# Tuning an antibody against a bacterial DUF4258 domain-containing protein

Target, the DUF4258 domain-containing protein: MKHTHYFETDVLHRRPEIKLEWLEEAILYPDKKAVQENGRIRFWKWIDEAQKYLRVITLEDGETIHNAFFDRGFKR

Starting antibody Fv, numbered sequentially along each chain: VH: EVKLLESGGGLVKPGGSLKLSCTASGITVSKNAMSWVRQIPEKRLEWVASILVSGKTNYPDSVAGRFTISRDNVRNILYLQMSSLRSEDTALYYCARFHPINYWGQGTLVTVSS VL: DIVMTQAAFSNPVTLGTSASISCRSTKSLELGPGVNDLYWYLQKPGQSPQLLIYQGSKRASGVPNRFSSSGSGTDFTLRISRVEAEDVGVYYCAQQLKRPLTFGGGTKLEIK

Predicted structure:
């Protein structure tokens, strides 16, 4: 999996509880996808182990991970 | 250059089993999500299995419980173990990278017939 | 499941003219304004499928710009300008918005 410098140096450090397999699952088997205003792509996936929705954000290529966090505000 | 080569297809009776292989070069099966897609002649393509880099597998309902995707990371080979085969499983089986599905092999033919 | 529907045959075309291939989905594939989770593949005679278009409009590496895709929501069209003999084959649309990934039934492009 590709990821940005920001994801590598900031997001992973701040959110070590997020497993890499969840990122892949969210991108490849999302419950929802959407495009952001800046062209980046949002992916949402329910994570059974965490009982929460994970939001993963990639660059416009849909592959390079930029950000990830649990999205308490997401409703299906 | 990415090359995928399927093998192990053949004629099998209903209820039988068959294991397909996909030898990969130019792509590392342990570092890419991989898939099997089948094609019934003059019919649509159907995704039948995927394996993620994590090792997690997924299947559509049509084959769940009967098909198992796996890999040998040392030999760089992707497998599809098929069991309880039915006549509707008759198809040309391709291995490919998953997401986007690309770098398709040439396919190996599985015929399920009495 | 999201069902993708295509006509089995296009009208035969004269070399050098334009062709259009339609695809419909049972659910909207829209990710945002002007962006759709739609893919196009070409399977040439005796060959395996190859990716042409991803994310509704982006051409895969090596695909000439005479291939383009338009449409939104549930209706999509692949256009091929200046059809060449090497374009003969079956064209499939596909979606990866919702599991399982599904393909259309394919549309055969024929030359007059």
């Amino acid at each position: 999996m590709k990821h940005t410098h920001y994801f590598e140096t900031d997001v992973l450090h701040r959110r070590p509880e997020i497993k890499l397999e969840w990122l892949e699952e969210a991108i490849l088997y999302p419950d929802k996808k959407a495009v952001q205003e800046n062209g980046r792509i949002r992916f949402w996936k329910w994570i059974d182990e965490a009982q929460k929705y994970l939001r993963v954000i990639t660059l416009e290529d849909g592959e390079t991970i930029h950000n990830a966090f649990f999205d308490r505000g997401f409703k299906r | 250059e990415v090359k995928l080569l399927e093998s192990g297809g053949g004629l099998v009776k209903p209820g039988g089993s068959l294991k397909l292989s996909c030898t990969a070069s130019g792509i590392t099966v342990s570092k890419n999500a991989m898939s099997w897609v089948r094609q019934i002649p003059e019919k649509r393509l159907e995704w039948v299995a995927s394996i993620l880099v994590s090792g997690k597998t997924n299947y559509p309902d049509s084959v769940a419980g009967r098909f198992t995707i796996s890999r040998d990371n040392v030999r760089n080979i992707l497998y599809l173990q098929m069991s309880s085969l039915r006549s509707e499983d008759t198809a040309l089986y391709y291995c490919a990278r998953f997401h986007p599905i690309n770098y398709w092999g040439q396919g190996t033919l599985v015929t399920v017939s009495s | 499941d999201i069902v993708m529907t295509q006509a089995a045959f296009s009208n035969p075309v004269t070399l050098g003219t334009s062709a259009s291939i339609s695809c419909r989905s049972t659910k909207s594939l829209e990710l945002g304004p002007g962006v759709n989770d739609l893919y196009w593949y070409l399977q040439k005679p005796g060959q395996s499928p190859q990716l042409l278009i991803y994310q509704g409009s982006k051409r895969a590496s090596g695909v000439p710009n005479r291939f383009s895709s338009s449409g939104s929501g549930t209706d999509f069209t692949l256009r091929i300008s200046r059809v060449e003999a090497e374009d003969v084959g079956v064209y499939y649309c596909a979606q990866q918005l919702k599991r399982p990934l599904t393909f259309g039934g394919g549309t055969k492009l024929e030359i007059k």

All structures and binding effects described here are computed, not measured.

## 1. Serine, leucine, aspartate and arginine

Q: Heavy-chain S50 hydrogen-bonds to target Y29, and light-chain R99 rests against it. Light-chain L31 lies along target K33–V35, and light-chain D37 forms a salt bridge with target K33. What happens with heavy-chain S50I plus light-chain L31R, D37L and R99G?

A: The mutant is expected to reduce affinity sharply, and its placement is uncertain. Losing a hydrogen bond and a salt bridge may contribute, but no mutation can be singled out.

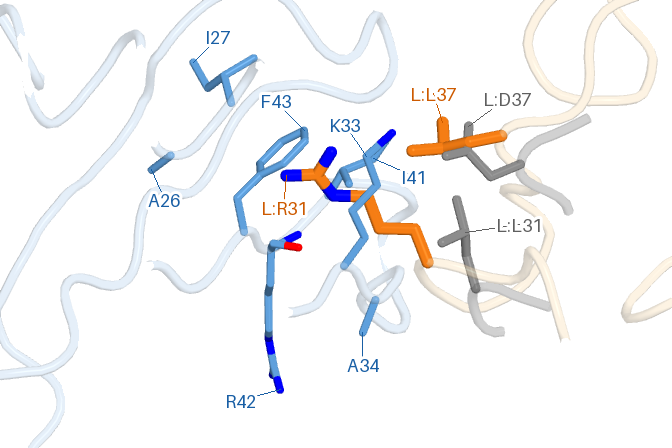
Light-chain L31R and D37L overlaid on the parent's pose near target K33 and A34, with old side chains gray, new ones orange and target residues blue. Dashes in these pictures mark polar contacts in a single prediction; the text goes by what most predictions agree on, which may be fewer bonds.

## 2. Two aromatics in CDR-L3

Q: Light-chain L97 touches target K33, while light-chain R99 meets target Y29 but sits near the like-charged target K45. How do L97F and R99Y fare?

A: They come out far behind in the prediction, with no reliable binding geometry. Two rings may be too bulky here.

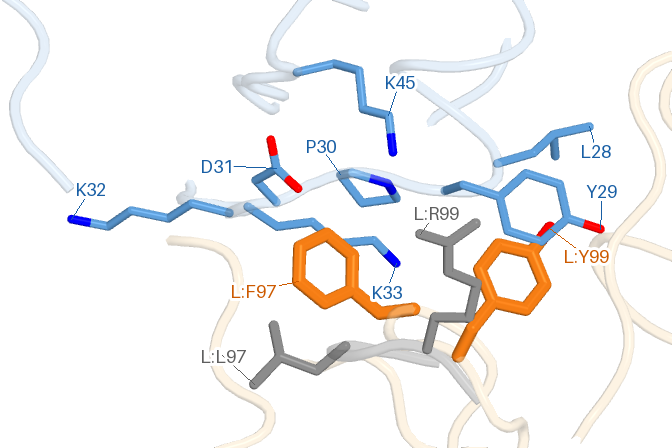
Light-chain L97F and R99Y on the parent's pose, near target Y29, K33 and K45.

## 3. An acid in CDR-H2

Q: Heavy-chain S54 lies against target E21 and makes a backbone hydrogen bond to target E24. What does S54D do?

A: It is expected to reduce affinity greatly. The complex is poorly defined, but an aspartate beside two glutamates is probably repelled.

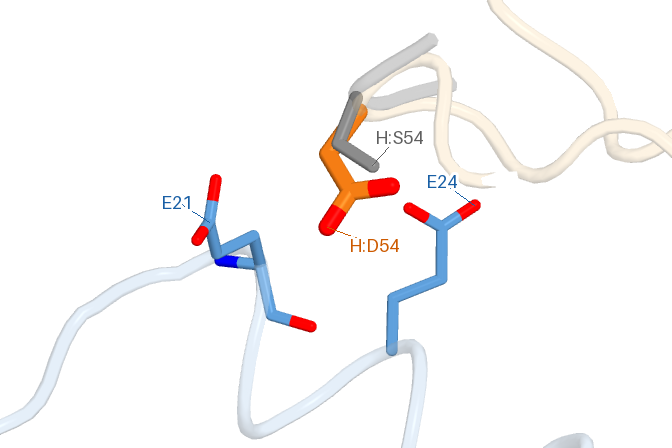
Heavy-chain S54D on the parent's pose, beside target E21 and E24.

## 4. A base in CDR-H2, with companions

Q: Heavy-chain S54R puts the opposite charge beside those glutamates. It comes with heavy-chain R97L and light-chain V35N and K58S, whose original residues respectively graze target E63, contact target V35 and hydrogen-bond to the target E60 backbone. What follows?

A: The mutant falls far behind in the prediction and has no dependable pose. Arginine may be too large at heavy-chain 54, or the other mutations may mask a benefit.

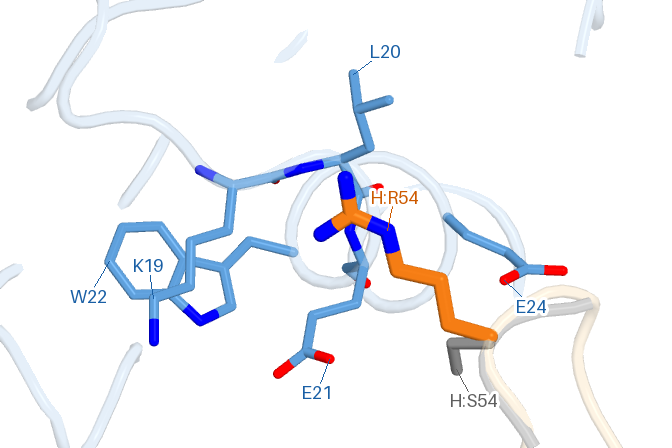
Heavy-chain S54R on the parent's pose, near target E21 and E24.

## 5. Asparagine and aspartate

Q: Heavy-chain N58 leans on target Y29, and light-chain D37 pairs with target K33. What about N58V with D37Y?

A: The pair is expected to reduce affinity. Its contacts are unresolved, though tyrosine cannot keep the salt bridge, which is one plausible cost.

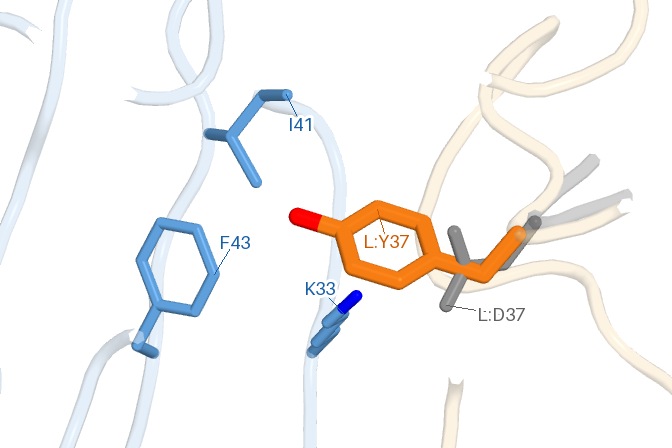
Light-chain D37Y on the parent's pose, near target K33, I41 and F43.

## 6. Side-chain size in CDR-L1 and CDR-H3

Q: Heavy-chain F98V shrinks a residue touching target L28 and Y29. Light-chain L31F, G32M and D37W enlarge residues that meet target K33–V35, glycine only faintly. How does this mutant compare?

A: It comes out far behind in the prediction, without a settled placement. Crowding in CDR-L1 and lost aromatic packing are both possible causes.

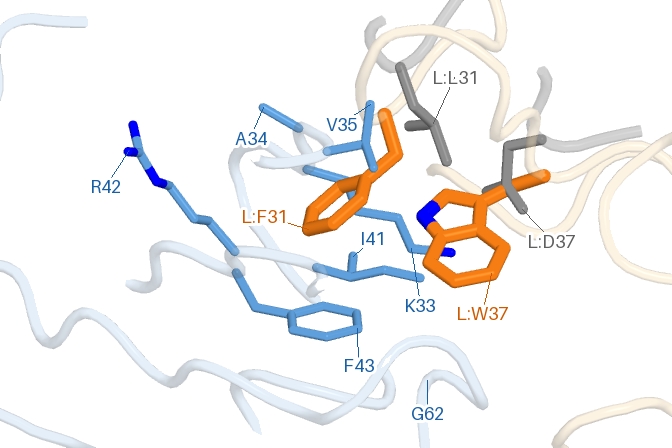
Light-chain L31F and D37W on the parent's pose, near target K33, A34 and V35.

## 7. Two aliphatic replacements

Q: Light-chain V35 touches target V35, and light-chain Q96 makes a backbone hydrogen bond to target K33. What do V35I and Q96L bring?

A: They are expected to enhance affinity, and this mutant becomes the parent. The antibody shifts, setting light-chain I35 against target K33 and A34 while light-chain L96 just brushes target Y29.

Light-chain R99 gains a salt bridge to target E25, heavy-chain S54 adds a hydrogen bond to target E24, and light-chain L31 now pairs backbones with target K33. Heavy-chain S50 loses its hydrogen bond to target Y29, and heavy-chain K56 and N58 lose their packing. The gain may come from this whole rearrangement.

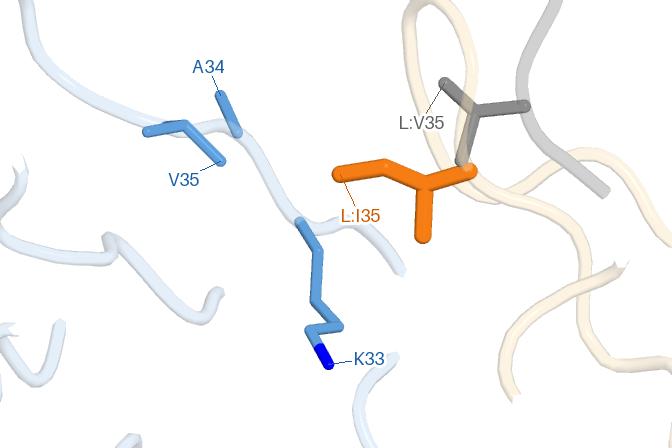
Light-chain V35I near target K33, A34 and V35, with the old binder overlaid on the new pose.

## 8. An acid in CDR-L1

Q: Besides its backbone bond, light-chain L31 now nestles against target K32 and K33. How does L31D fare beside two lysines?

A: A large reduction in affinity is expected, and the pose becomes uncertain. Leucine probably fits against the lysines' hydrocarbon stems, a role that opposite charge alone does not fill.

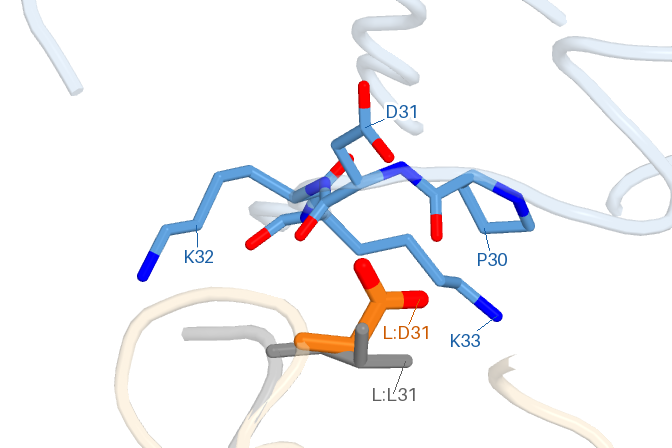
Light-chain L31D on the parent's pose, near target K32 and K33.

## 9. Two leucines

Q: Heavy-chain L52 contacts target E24, L28 and Y29, the last of which light-chain L96 skims. What results from L52Y with L96E?

A: The mutant lands far behind in the prediction. Heavy-chain Y52 keeps target E24 and L28 but loses Y29, and light-chain E96 only grazes target L28 and Y29. A poorly fitting ring or a charge beside this hydrophobic patch could be responsible.

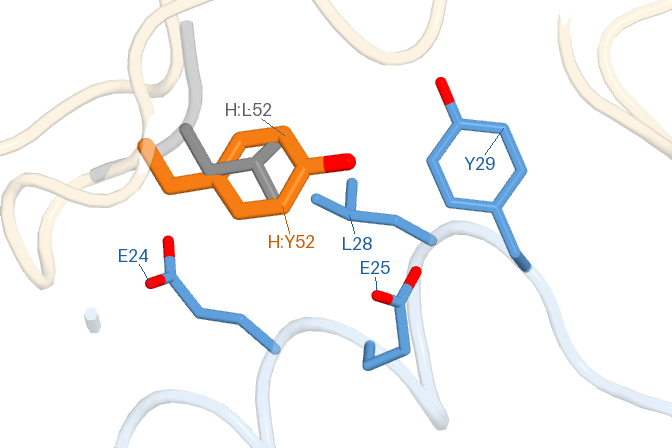
Heavy-chain L52Y with target E24, E25, L28 and Y29.

## 10. Methionine in CDR-L3

Q: Light-chain L97 now sits against target P30. What does L97M do?

A: It is expected to enhance affinity and is carried forward. Methionine touches the same proline, so the contacts do not explain the gain, though a flexible, unbranched side chain may fit more comfortably.

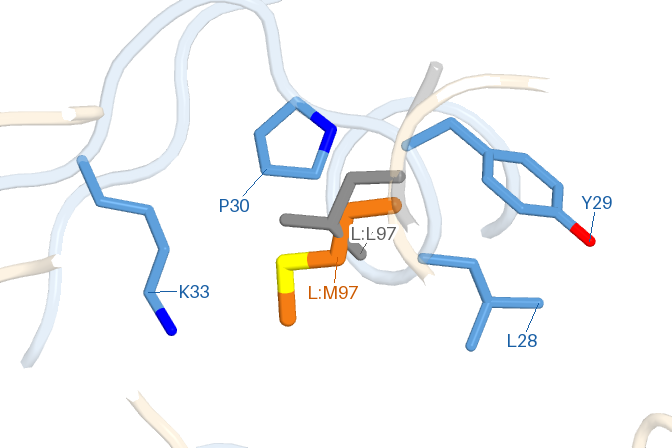
Light-chain L97M with target P30 and nearby Y29 and K33.

## 11. Mutations across four loops

Q: Heavy-chain A33 skims target E24 and L28, and heavy-chain H99 rests on target L28. Light-chain G32 brushes target K33, and light-chain R99 engages target E25 and Y29. What about heavy-chain A33Y and H99M with light-chain G32W and R99I?

A: This set is expected to reduce affinity steeply, with no trustworthy pose. It replaces two tiny residues with rings and removes a salt bridge, any of which could hurt.

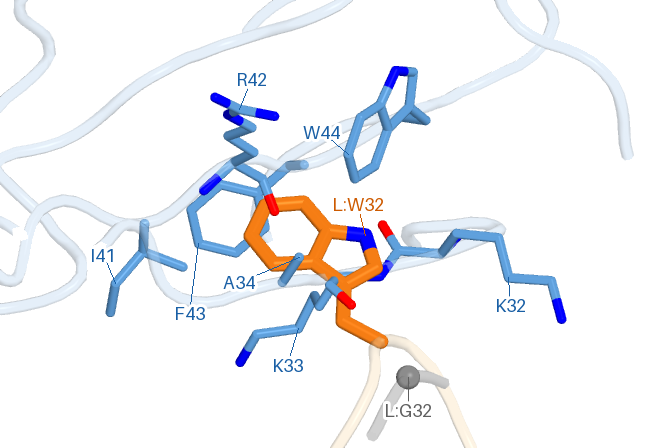
Light-chain G32W on the parent's pose, near target K32, K33 and A34.

## 12. Lysine to arginine

Q: Light-chain K98 makes only glancing contact with target P30 and D31. Does K98R matter?

A: It comes out about level in the prediction, so the parent stays. Arginine just reaches target Y29, and keeping the charge at a peripheral position probably changes little.

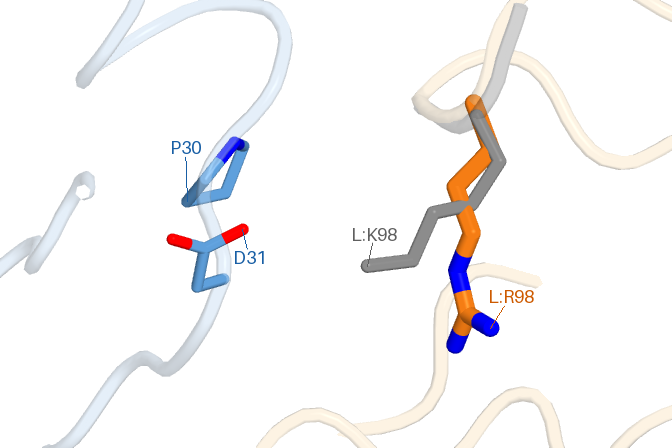
Light-chain K98R near target P30 and D31.

## 13. CDR-H2 and two arginines

Q: Heavy-chain L52 and S54 both meet target E24, while heavy-chain R97 and light-chain R99 form salt bridges with target E63 and E25, respectively. What follows from heavy-chain L52Q, S54G and R97Y plus light-chain R99Q?

A: The mutant trails far behind in the prediction and cannot be placed reliably. Removing both salt bridges and the serine hydroxyl likely costs too much together.

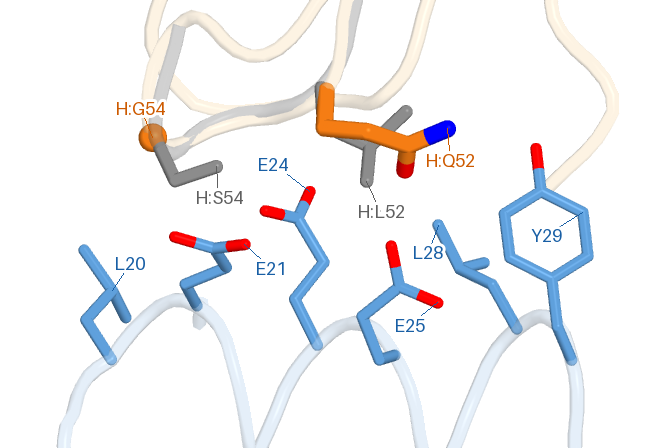
Heavy-chain L52Q and S54G on the parent's pose, near target E21, E24, L28 and Y29.

## 14. Two mutations per chain

Q: Heavy-chain L52 contacts target E24, L28 and Y29, while heavy-chain F98 now has no lasting contact. Light-chain M97 and K98 lie by target P30. How do heavy-chain L52S and F98L fare with light-chain M97L and K98R?

A: They are expected to reduce affinity markedly, and the geometry is uncertain. Serine probably leaves a gap, and M97L undoes an earlier predicted gain.

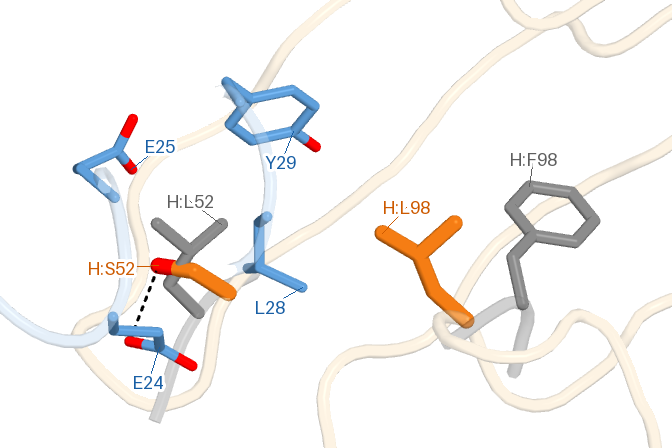
Heavy-chain L52S and F98L with target E24, L28 and Y29.

## 15. Leucine to isoleucine

Q: Heavy-chain L52I only moves a branch in the side chain touching target E24, L28 and Y29. What is the effect?

A: It comes out far behind in the prediction. Isoleucine keeps those contacts and adds target E25, and heavy-chain F98 regains target Y29. However, heavy-chain P100 loses its packing against target E63, as does light-chain M97 against target P30. Leucine's exact shape may help seat the other loops.

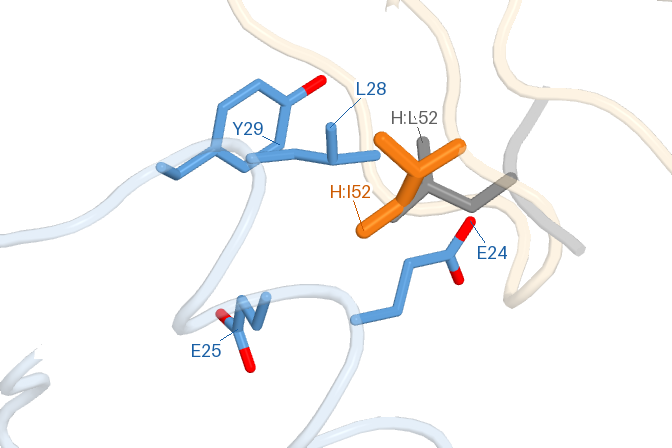
Heavy-chain L52I with target E24, E25, L28 and Y29.

## 16. CDR-H3 and two light-chain positions

Q: Heavy-chain P100 touches target E63, light-chain K98 grazes target P30 and D31, and heavy-chain F98 and light-chain G56 make no persistent contact. What happens with heavy-chain F98L and P100G plus light-chain G56A and K98R?

A: The mutant comes out ahead in the prediction and becomes the parent. Heavy-chain G100 only brushes target E63 and the other three make no stable contact, but heavy-chain H99 gains target Y29. CDR-H3 may settle better, although no single mutation can be credited.

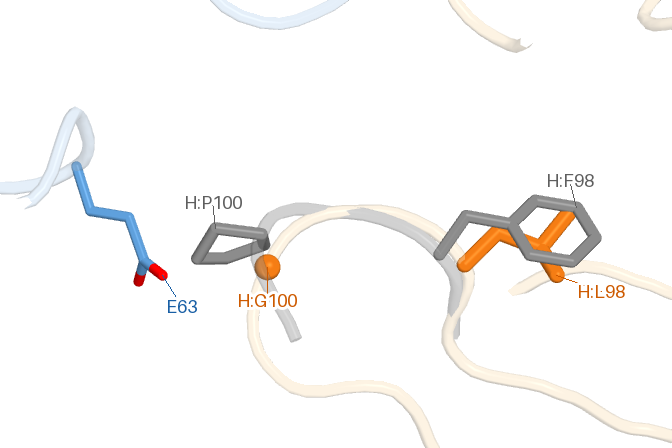
Heavy-chain P100G and F98L with target E63.

## 17. A charge reversal

Q: Light-chain R99 rests on target Y29, between the oppositely charged target E25 and the like-charged target K45. What does R99E do?

A: It is expected to reduce affinity. Glutamate touches and hydrogen-bonds to target Y29, but the salt bridge disappears and heavy-chain L52 loses that tyrosine. Pairing with target E25 seems to matter more than avoiding target K45.

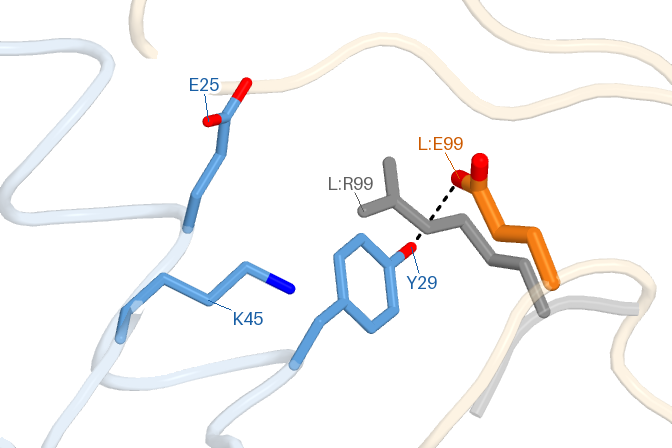
Light-chain R99E with target E25, Y29 and K45.

## 18. Three small residues and a leucine

Q: Heavy-chain S50, heavy-chain G100 and light-chain G32 lightly touch target Y29, E63 and K33, respectively, and heavy-chain L52 contacts target E24 and Y29. What about heavy-chain S50H, L52T and G100L with light-chain G32K?

A: The mutant ends up far behind in the prediction, with an ill-defined pose. Added bulk, the lost leucine or a lysine near target K33 could each contribute.

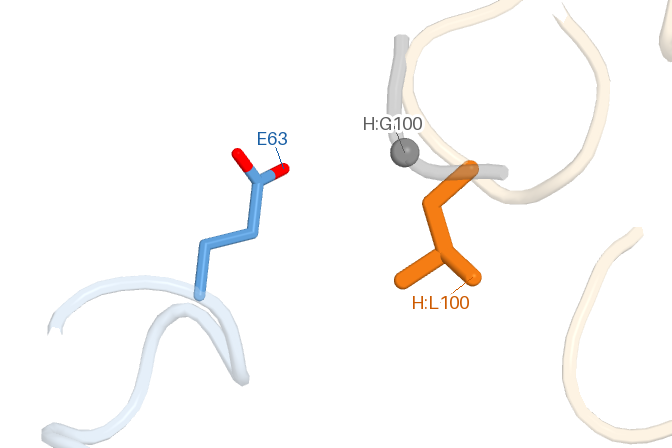
Heavy-chain G100L on the parent's pose, near target E63.

## The resulting design

Mutant 16 is the best overall, coming out far ahead of the start in the prediction, with a confidently modelled interface. It carries heavy-chain F98L and P100G and light-chain V35I, G56A, Q96L, L97M and K98R.

Final sequence: VH: EVKLLESGGGLVKPGGSLKLSCTASGITVSKNAMSWVRQIPEKRLEWVASILVSGKTNYPDSVAGRFTISRDNVRNILYLQMSSLRSEDTALYYCARLHGINYWGQGTLVTVSS VL: DIVMTQAAFSNPVTLGTSASISCRSTKSLELGPGINDLYWYLQKPGQSPQLLIYQASKRASGVPNRFSSSGSGTDFTLRISRVEAEDVGVYYCAQLMRRPLTFGGGTKLEIK

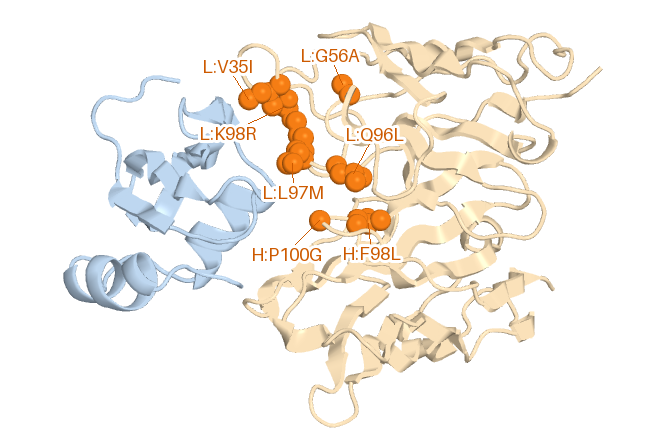
The final complex, with the target pale blue, the binder pale orange and side chains that differ from the start as orange spheres.

## What this target wants

The predictions favor close packing around target L28 and Y29, supplied by heavy-chain L52 and H99. Heavy-chain 52 appears to need leucine specifically, since even isoleucine falls far behind.

For the target's acidic residues, they favor heavy-chain V53 and a small, polar S54 hydrogen-bonding to target E24, with light-chain R99 pairing with target E25 and heavy-chain R97 with target E63. Along target K33 and A34, they favor aliphatic light-chain L31 and I35, with a backbone hydrogen bond from L31. Methionine is preferred to leucine at light-chain 97.

The predictions argue against acids at heavy-chain 54 and light-chain 31 and 99. Bulky residues at light-chain 32 and 37 also look unpromising, though they appear only in combined mutants.